# Supplementary Note: Sequential Mutation of a Nanobody Against an Alphaproteobacterial Acyltransferase

Target, acyltransferase from Alphaproteobacteria: MRGKLLFFLGAFANGSGSKIVFGRGLRMINSKALKLGERVNFGVMARLECYGQNDAPETLISIGSGTSFGDYCHIGSTTGVKIGRNVLGGSNILIVDHNHGSPSSDLKNKISLEPRNRPLSSKGPITINDNVWIGDNCVILSGVEIGEGAIIAANSVVTSDVAPFELFIKR

Starting nanobody, numbered sequentially rather than by an antibody scheme: QVQLQESGGGLVQPGGSLRLSCAASGDVSSILLMGWYRQSPGKQRELVATIILFGGNEHVYSVKGRFTISRENAKNAWYLQMNSLKPEDTGVYYCHALTKSNEESWGQGTQVTVSS

Structure prediction before any mutation:
């Protein structure tokens, strides 16, 4: 019974199930590209932001049933973020499949661009499979697939694939 | 620092059961993750089961339904109950802990041998 009536701004979410719970301060961009399963929960100040062209039906963020995240979590998608069922995330997690420009030699040709005006780039979509645990303060970057049952230790930066049931620690 | 010591391994016939114990000492209040791994000959160490302390709750993962991880009231020990054992379960079983500061601790391992 507890938590059944903590449904704040979750009525705005494009939830396909029941009992989706968000804390206060939810920010969404392009909710038409967001697909949520049943019993999905986020803490306060969640950001679910879809940055694709959306005149046509397209899912840019999908989150499977039973998945829960803590406070201050941010998911940003340009190419796709797929999160499976029963994923357990802590607080302060950043999942982004893009960034503003590459800090490579190409930066010489773009020196006049302010950071906010640089085009978005991505190494591809992110897939987080079922039953993954993600500790507090983790960052998951573009092109990563995290295998079923993997454990991402707190304060990790995930830049490459993680095998199923692997404990990943990268500082 | 956390120190871990396993016990309970041994020889068992197929279909039998064993219960492994892990005793923890040192900075035990810093432990967030308590678990069991195993290593079969010629293979890499793999997760068997784990308990994760998060949000004031215990979250249990077990890779095989025949294996159950549990924790005692003292919170300085956890167990792996292994039922319906098969020859493929033969290997060295390690208890494992991960602390709030992401420090891993491992036991020295206990041998489990399943053979007729």
């Amino acid at each position: 019974m507890r938590g059944k009536l903590l449904f704040f701004l979750g009525a705005f979410a494009n939830g396909s199930g029941s009992k989706i719970v968000f804390g206060r301060g939810l920010r969404m961009i392009n909710s038409k590209a967001l697909k949520l399963g049943e019993r999905v929960n986020f803490g306060v100040m969640a950001r679910l932001e879809c940055y694709g062209q959306n005149d046509a039906p397209e899912t840019l963020i999908s989150i499977g049933s039973g998945t829960s995240f803590g406070d201050y979590c941010h998911i940003g998608s340009t190419t796709g973020v797929k999160i499976g069922r029963n994923v357990l995330g802590g607080s302060n997690i950043l999942i982004v499949d893009h960034n503003h420009g590459s800090p490579s030699s190409d930066l010489k040709n773009k020196i006049s661009l302010e950071p906010r005006n640089r085009p978005l780039s991505s190494k591809g979509p992110i897939t987080i499979n079922d039953n993954v645990w993600i500790g507090d303060n983790c960052v998951i970057l573009s092109g990563v697939e995290i295998g079923e049952g993997a454990i991402i230790a707190a304060n990790s930066v995930v830049t490459s694939d993680v095998a199923p049931f692997e404990l990943f620690i990268k500082r | 620092q956390v120190q871990l010591q396993e016990s309970g391994g041994g020889l068992v016939q197929p279909g039998g059961s064993l219960r492994l114990s892990c005793a923890a000492s040192g900075d035990v209040s810093s432990i967030l993750l308590m678990g069991w791994y195993r290593q079969s000959p010629g293979k890499q160490r793999e997760l068997v089961a784990t308990i994760i302390l998060f949000g004031g709750n215990e979250h249990v993962y077990s890779v095989k339904g025949r294996f159950t991880i549990s924790r005692e009231n003292a919170k300085n020990a956890w167990y792996l109950q292994m039922n319906s054992l098969k020859p493929e379960d033969t290997g060295v079983y390690y208890c494992h802990a991960l602390t709030k500061s992401n420090e891993e601790s491992w036991g020295q391992g206990t041998q489990v041998t399943v053979s007729s």

All structures and binding outcomes described here were computed, not measured in a laboratory.

## Trial 1: F54Y + N102F

Applied to the parent sequence, here the starting nanobody, F54Y + N102F was predicted to disfavor binding, and the parent was retained. In the parent, Phe54 in CDR2 lay against target Leu88 and Gly90. Asn102 in CDR3 hydrogen-bonded through its side chain to the backbone of Ala154 and rested on Ile169. Neither replacement was placed with confidence. Phenylalanine cannot form a side-chain hydrogen bond, which may have contributed, but the two effects were not separated.

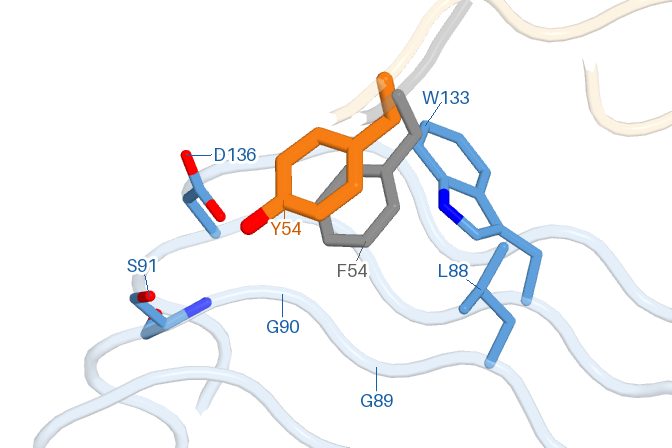
F54Y, laid onto the parent's pose, with target residues Leu88, Gly89, Gly90 and Trp133 among those drawn; the old side chain is gray, the new one orange and the target blue. Only one of the repeated predictions is pictured each time, with dashes for its possible hydrogen bonds; a bond that most other predictions lack is treated as absent in the text.

## Trial 2: L32N

L32N was predicted to be a large improvement, and it was carried into the parent sequence. Residue 32, in CDR1, had no steady contact with the target either before or after the mutation. The modelled changes lay nearby: Leu33 added a contact with target Trp133 to its existing one with Ile151, and Thr50 in CDR2 gained contact with Ile151. Polar asparagine may simply have suited a position without a hydrophobic partner better than leucine did.

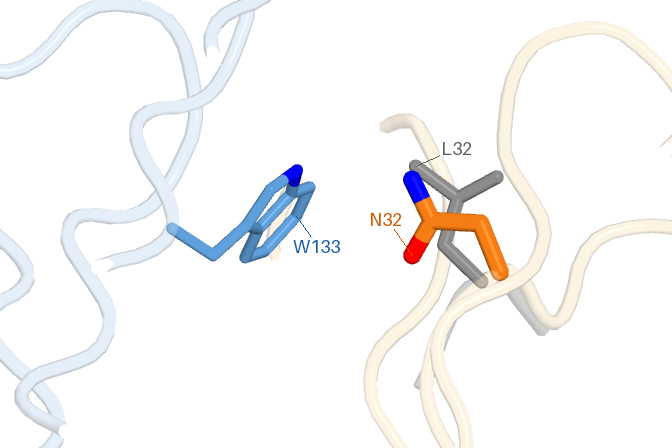
L32N, shown with target residue Trp133.

## Trial 3: N102R

The N102R variant of the binder was predicted to lose much of its affinity, so Asn102 stayed in the parent. This CDR3 asparagine had bonded to the backbone of target Ala154 while resting on Ile169. The model gave Arg102 no reliable position. Arginine is longer and positively charged, and was probably a poor substitute for a compact, neutral side chain here. As the only mutation, it accounted for the whole predicted loss.

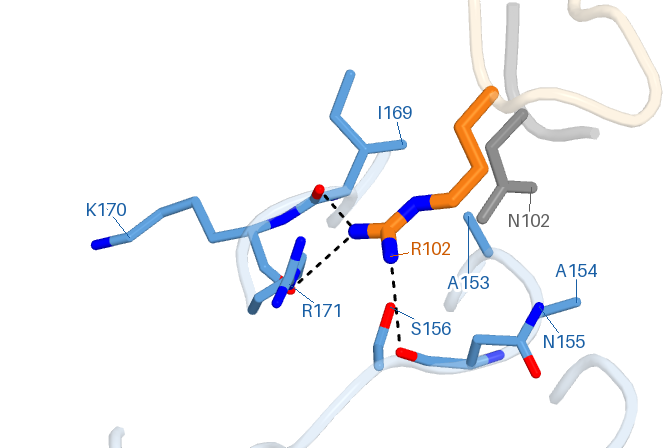
N102R, shown with target residues including Ala153, Ala154, Ile169 and Lys170.

## Trial 4: I52F + E104Y

I52F + E104Y was considered next. It was predicted to hurt binding severely, and the parent sequence was unchanged. Ile52 in CDR2 had lain against target Trp133, and Glu104 in CDR3 against Leu167 and Ile169. Neither aromatic replacement was positioned confidently. Both added bulk, which may not have been accommodated, though the pair left it open which mutation did the harm.

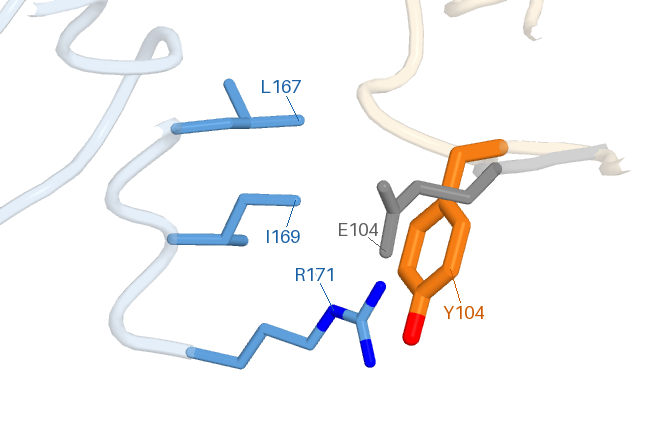
E104Y, laid onto the parent's pose, with target residues Leu167, Ile169 and Arg171.

## Trial 5: N32D + T50L

Applied to the parent sequence, N32D + T50L was predicted to disfavor binding strongly, and neither mutation was kept. Asn32 had no steady target contact, whereas Thr50 in CDR2 touched target Ile151. The model was unsure where either new side chain belonged. Asp32 introduced a negative charge and Leu50 a larger hydrophobic group. Either could have been unfavorable, and the contacts did not distinguish between them.

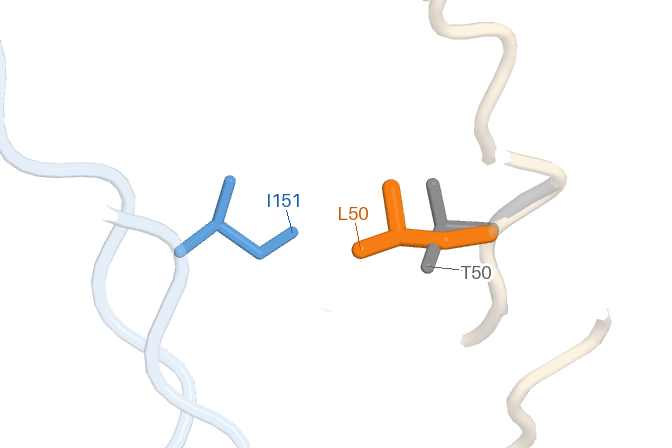
T50L, laid onto the parent's pose, with target residue Ile151.

## Trial 6: L33A + I52L

L33A + I52L was predicted to be a severe setback, and the parent sequence stood. Leu33 in CDR1 had reached both Trp133 and Ile151 of the target, while Ile52 in CDR2 had lain against Trp133. Confidence in the placement of both replacements was lost. Alanine offers much less hydrophobic surface than leucine, a plausible part of the loss, but the share due to I52L could not be determined.

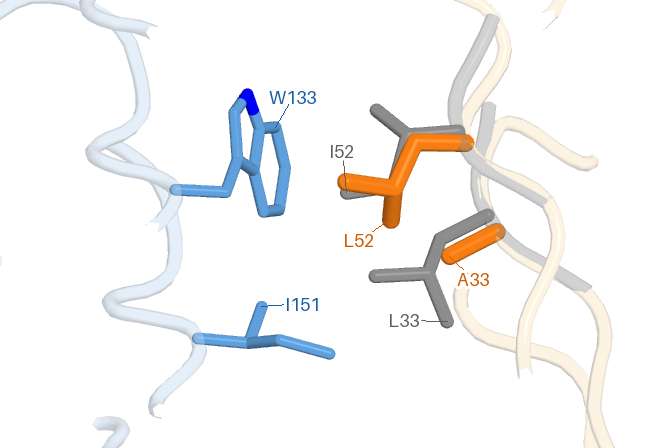
L33A and I52L, shown with target residues Trp133 and Ile151.

## Trial 7: F54L + G55R

The F54L + G55R variant of the binder was predicted to gain affinity, and both CDR2 mutations entered the parent sequence. Leu54 kept the contacts of Phe54 with target Leu88, Gly89 and Gly90. Gly55 had made no steady contact; Arg55 hydrogen-bonded through its side chain to Ser68 and to the backbone of Gly89, and lay against Gly70 and Gly90. His59 gained contact with Trp133, while Leu33 lost Trp133 and Thr50 lost Ile151. The new polar contacts of the arginine probably outweighed those losses, although the mutations were not tested singly.

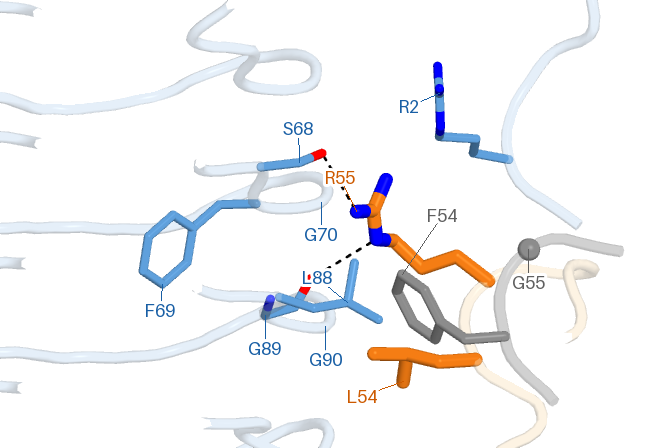
F54L and G55R, shown with target residues including Ser68, Gly70, Leu88, Gly89 and Gly90.

## Trial 8: R55T + H59R

R55T + H59R, both in CDR2, came next. The pair was predicted to hurt binding badly and was not adopted. Thr55 gave up the contacts of Arg55 with target Ser68, Gly70, Gly89 and Gly90, and hydrogen-bonded to Asp136 instead. Arg59 preserved the contacts of His59 with Leu88 and Trp133, and Thr50 regained Ile151. The shorter threonine probably could not replace what the arginine had supplied, but an effect of H59R was not excluded.

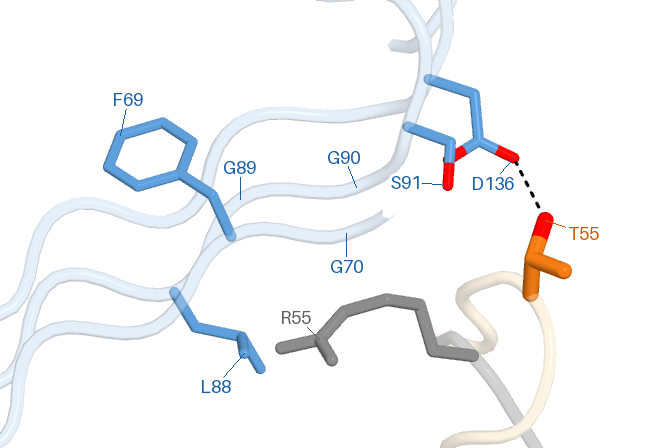
R55T, shown with target residues including Gly70, Leu88, Gly89, Gly90 and Asp136.

## Trial 9: R55Q + N102G

Applied to the parent sequence, R55Q + N102G was predicted to disfavor binding strongly, and the parent was retained. Arg55 had held target Ser68 and the Gly89 backbone, and Asn102 had held the Ala154 backbone while touching Ile169. Neither new residue was confidently placed. Glutamine is shorter and uncharged, and glycine has no side chain with which to bond, so both mutations could have contributed.

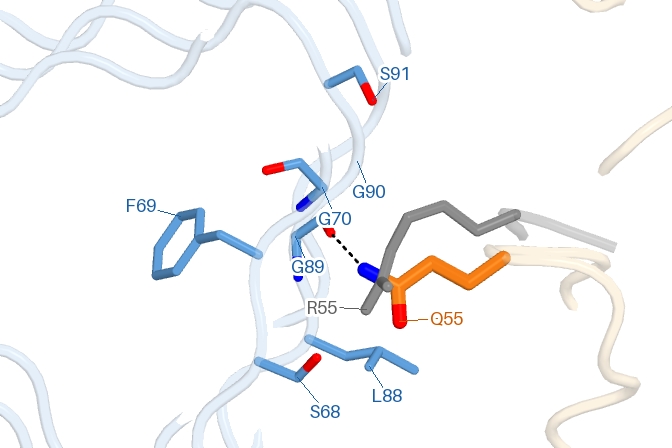
R55Q, shown with target residues including Ser68, Gly70, Gly89 and Gly90.

## Trial 10: I51V + L98V

I51V + L98V was predicted to be a severe setback, and both original residues stayed. Ile51 in CDR2 had only a faint contact with target Trp133, which Val51 lost. Leu98 in CDR3 lightly touched Ala153, Leu167 and Ile169; Val98 lost Ala153. Meanwhile, Thr50 gained Ile151 and Tyr61 gained Gly149. Valine is slightly smaller than either original residue, but such modest contact changes did not explain so large a predicted loss.

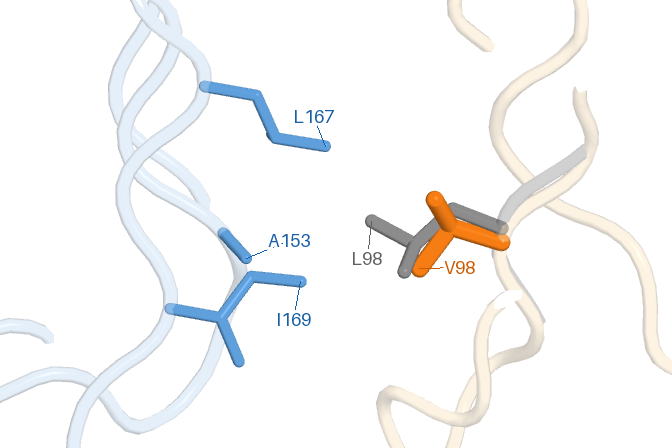
L98V, shown with target residues Ala153, Leu167 and Ile169.

## Trial 11: L33V + L54I

The L33V + L54I variant of the binder was predicted to lose much of its affinity, leaving the parent as it was. Val33 lost the contact of Leu33 with target Ile151. Ile54 kept Leu88 and added Trp133, but lost Gly89 and Gly90. Thr50 gained Ile151. The smaller valine may have reached the target less well, though the two mutations remained entangled.

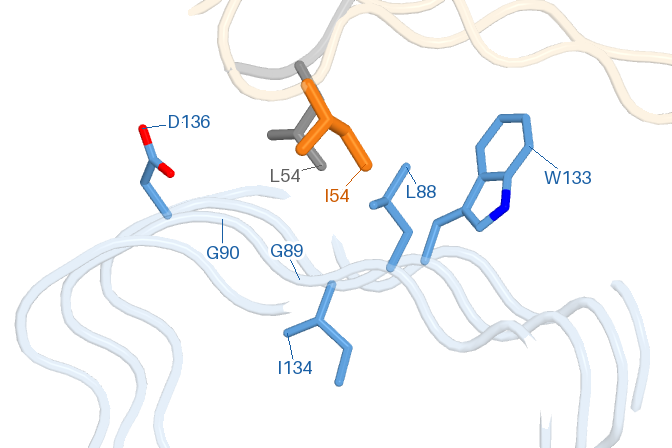
L54I, shown with target residues including Leu88, Gly89, Gly90 and Trp133.

## Trial 12: L54F + R55A

L54F + R55A was then examined. It was predicted to hurt binding, and the parent sequence did not change. Phe54 maintained every contact of Leu54, with target Leu88, Gly89 and Gly90. Ala55 made no steady contact, so the hydrogen bonds of Arg55 to Ser68 and the Gly89 backbone disappeared. Alanine has neither the length nor the polarity of arginine, which offered a likely reason for the decline.

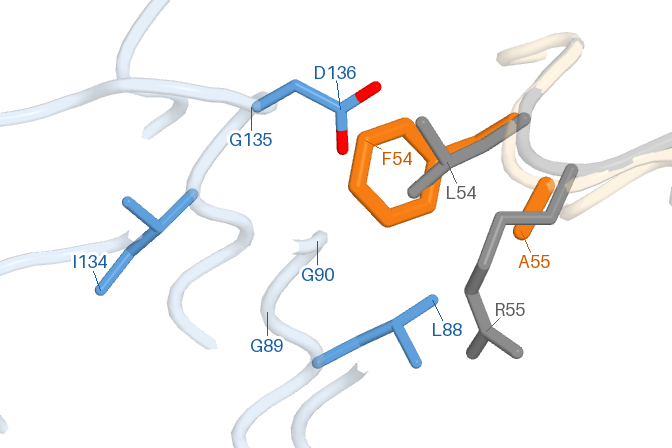
L54F and R55A, with the old binder laid onto the new pose and target residues including Leu88, Gly89 and Gly90.

## Trial 13: N32E + L54F

Applied to the parent sequence, N32E + L54F was predicted to disfavor binding strongly, and it was set aside. Glu32 touched target Trp133 only faintly. Phe54 retained Leu88, Gly89 and Gly90 and added Trp133. Arg55, although not mutated, lost its contacts with Ser68, Gly70 and the Gly89 backbone. That loss was a plausible reason for the result, but which mutation caused it was unclear.

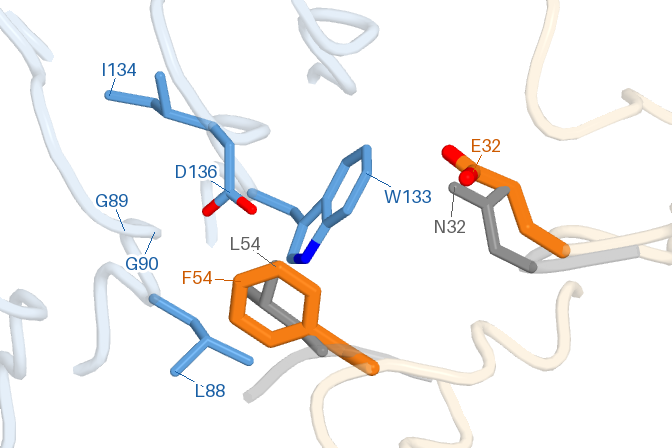
N32E and L54F, shown with target residues including Leu88, Gly89, Gly90 and Trp133.

## Trial 14: I52L + L54S

I52L + L54S was predicted to be a setback, so the parent sequence carried on unaltered. Leu52 still lay against target Trp133, and Leu33 regained contact with that residue. Ser54, however, kept only a light touch on Leu88 and lost Gly89 and Gly90. Serine is small and polar, and probably a weak substitute for leucine against this surface.

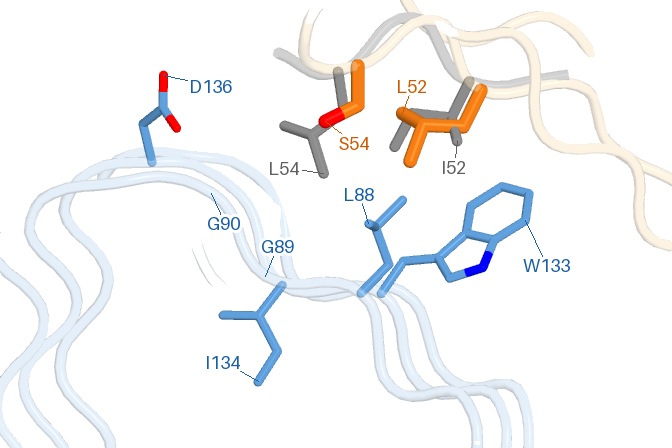
I52L and L54S, shown with target residues including Leu88, Gly89, Gly90 and Trp133.

## Trial 15: L54Y + L98V

The L54Y + L98V variant of the binder was predicted to lose much of its affinity, and the parent was kept. Leu54 had contacted target Leu88, Gly89 and Gly90, and Leu98 had lightly touched Ala153, Leu167 and Ile169. Neither replacement settled into a dependable position. Tyrosine brought extra bulk and a polar hydroxyl, which may have suited the site poorly, but L98V could also have contributed.

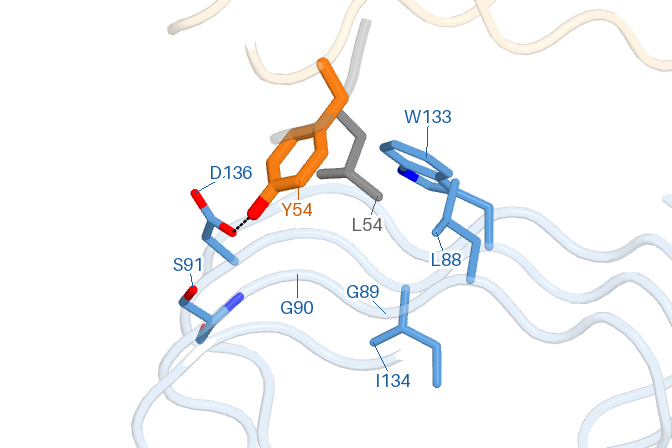
L54Y, shown with target residues including Leu88, Gly89, Gly90 and Trp133.

## Trial 16: L53K + E104Q

L53K + E104Q was the next pair. It was predicted to help binding, and both mutations joined the parent sequence. Residue 53, in CDR2, had no steady target contact as leucine or as lysine. In CDR3, Gln104 kept the contact of Glu104 with target Ile169 while removing a negative charge. The listed contacts were therefore unchanged and did not explain the gain, nor did they show which mutation produced it.

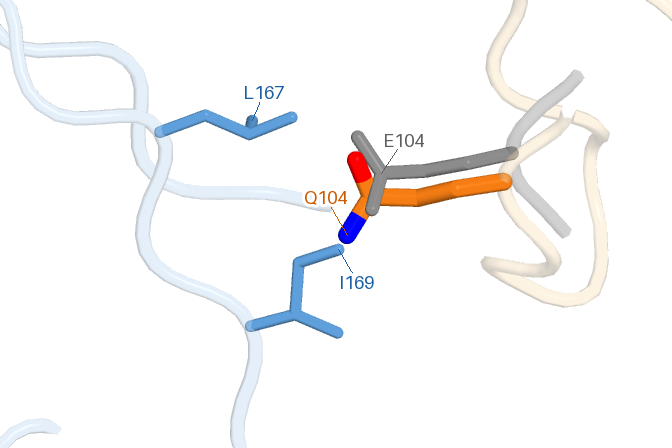
E104Q, shown with target residues Leu167 and Ile169.

## Final design

The product of trial 16 was the overall best, with predicted binding far better than that of the starting nanobody. It carried L32N, L53K, F54L, G55R and E104Q, and its modelled interface was moderately confident.

Final nanobody: QVQLQESGGGLVQPGGSLRLSCAASGDVSSINLMGWYRQSPGKQRELVATIIKLRGNEHVYSVKGRFTISRENAKNAWYLQMNSLKPEDTGVYYCHALTKSNEQSWGQGTQVTVSS

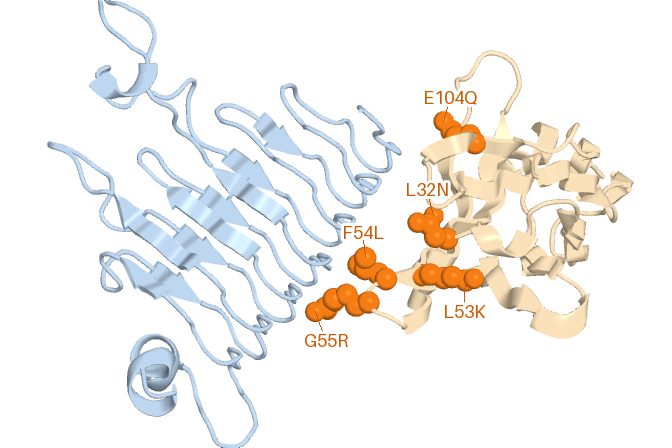
The whole final complex, with the target pale blue, the binder pale orange and the side chains that differ from the start as orange spheres.

## What this target wants from a binder

The predictions favored a mostly hydrophobic interface secured by a few polar contacts. In CDR2, they favored leucine at position 54, against target Leu88, Gly89 and Gly90, and arginine at 55, bonding to Ser68 and the Gly89 backbone. Threonine, glutamine and alanine at 55 all accompanied predicted losses, though always beside a second mutation. At 54, tyrosine, isoleucine and serine fared poorly under the same limitation; phenylalanine kept the contacts, so its own cost was uncertain.

Leu33 and Ile52 supplied hydrophobic contact with Ile151 and Trp133. Trimming Leu33 was best avoided, as was phenylalanine at 52, although neither was tested alone. His59 also touched Leu88 and Trp133. Tyr61 and Val63, in the framework, contacted Phe165 and were never varied.

In CDR3, Asn102 was the clearest residue to keep: arginine alone was predicted to be very harmful, and phenylalanine and glycine appeared only in losing pairs. Leucine was the safer choice at 98, since valine featured in two strongly unfavorable pairs. Glutamine was acceptable at 104 and tyrosine doubtful.

Away from steady contact, asparagine at 32 had the firmest support, having been predicted to help on its own. Acidic residues there appeared only in losing pairs. Lysine at 53 was tolerated, but its separate contribution remained unknown.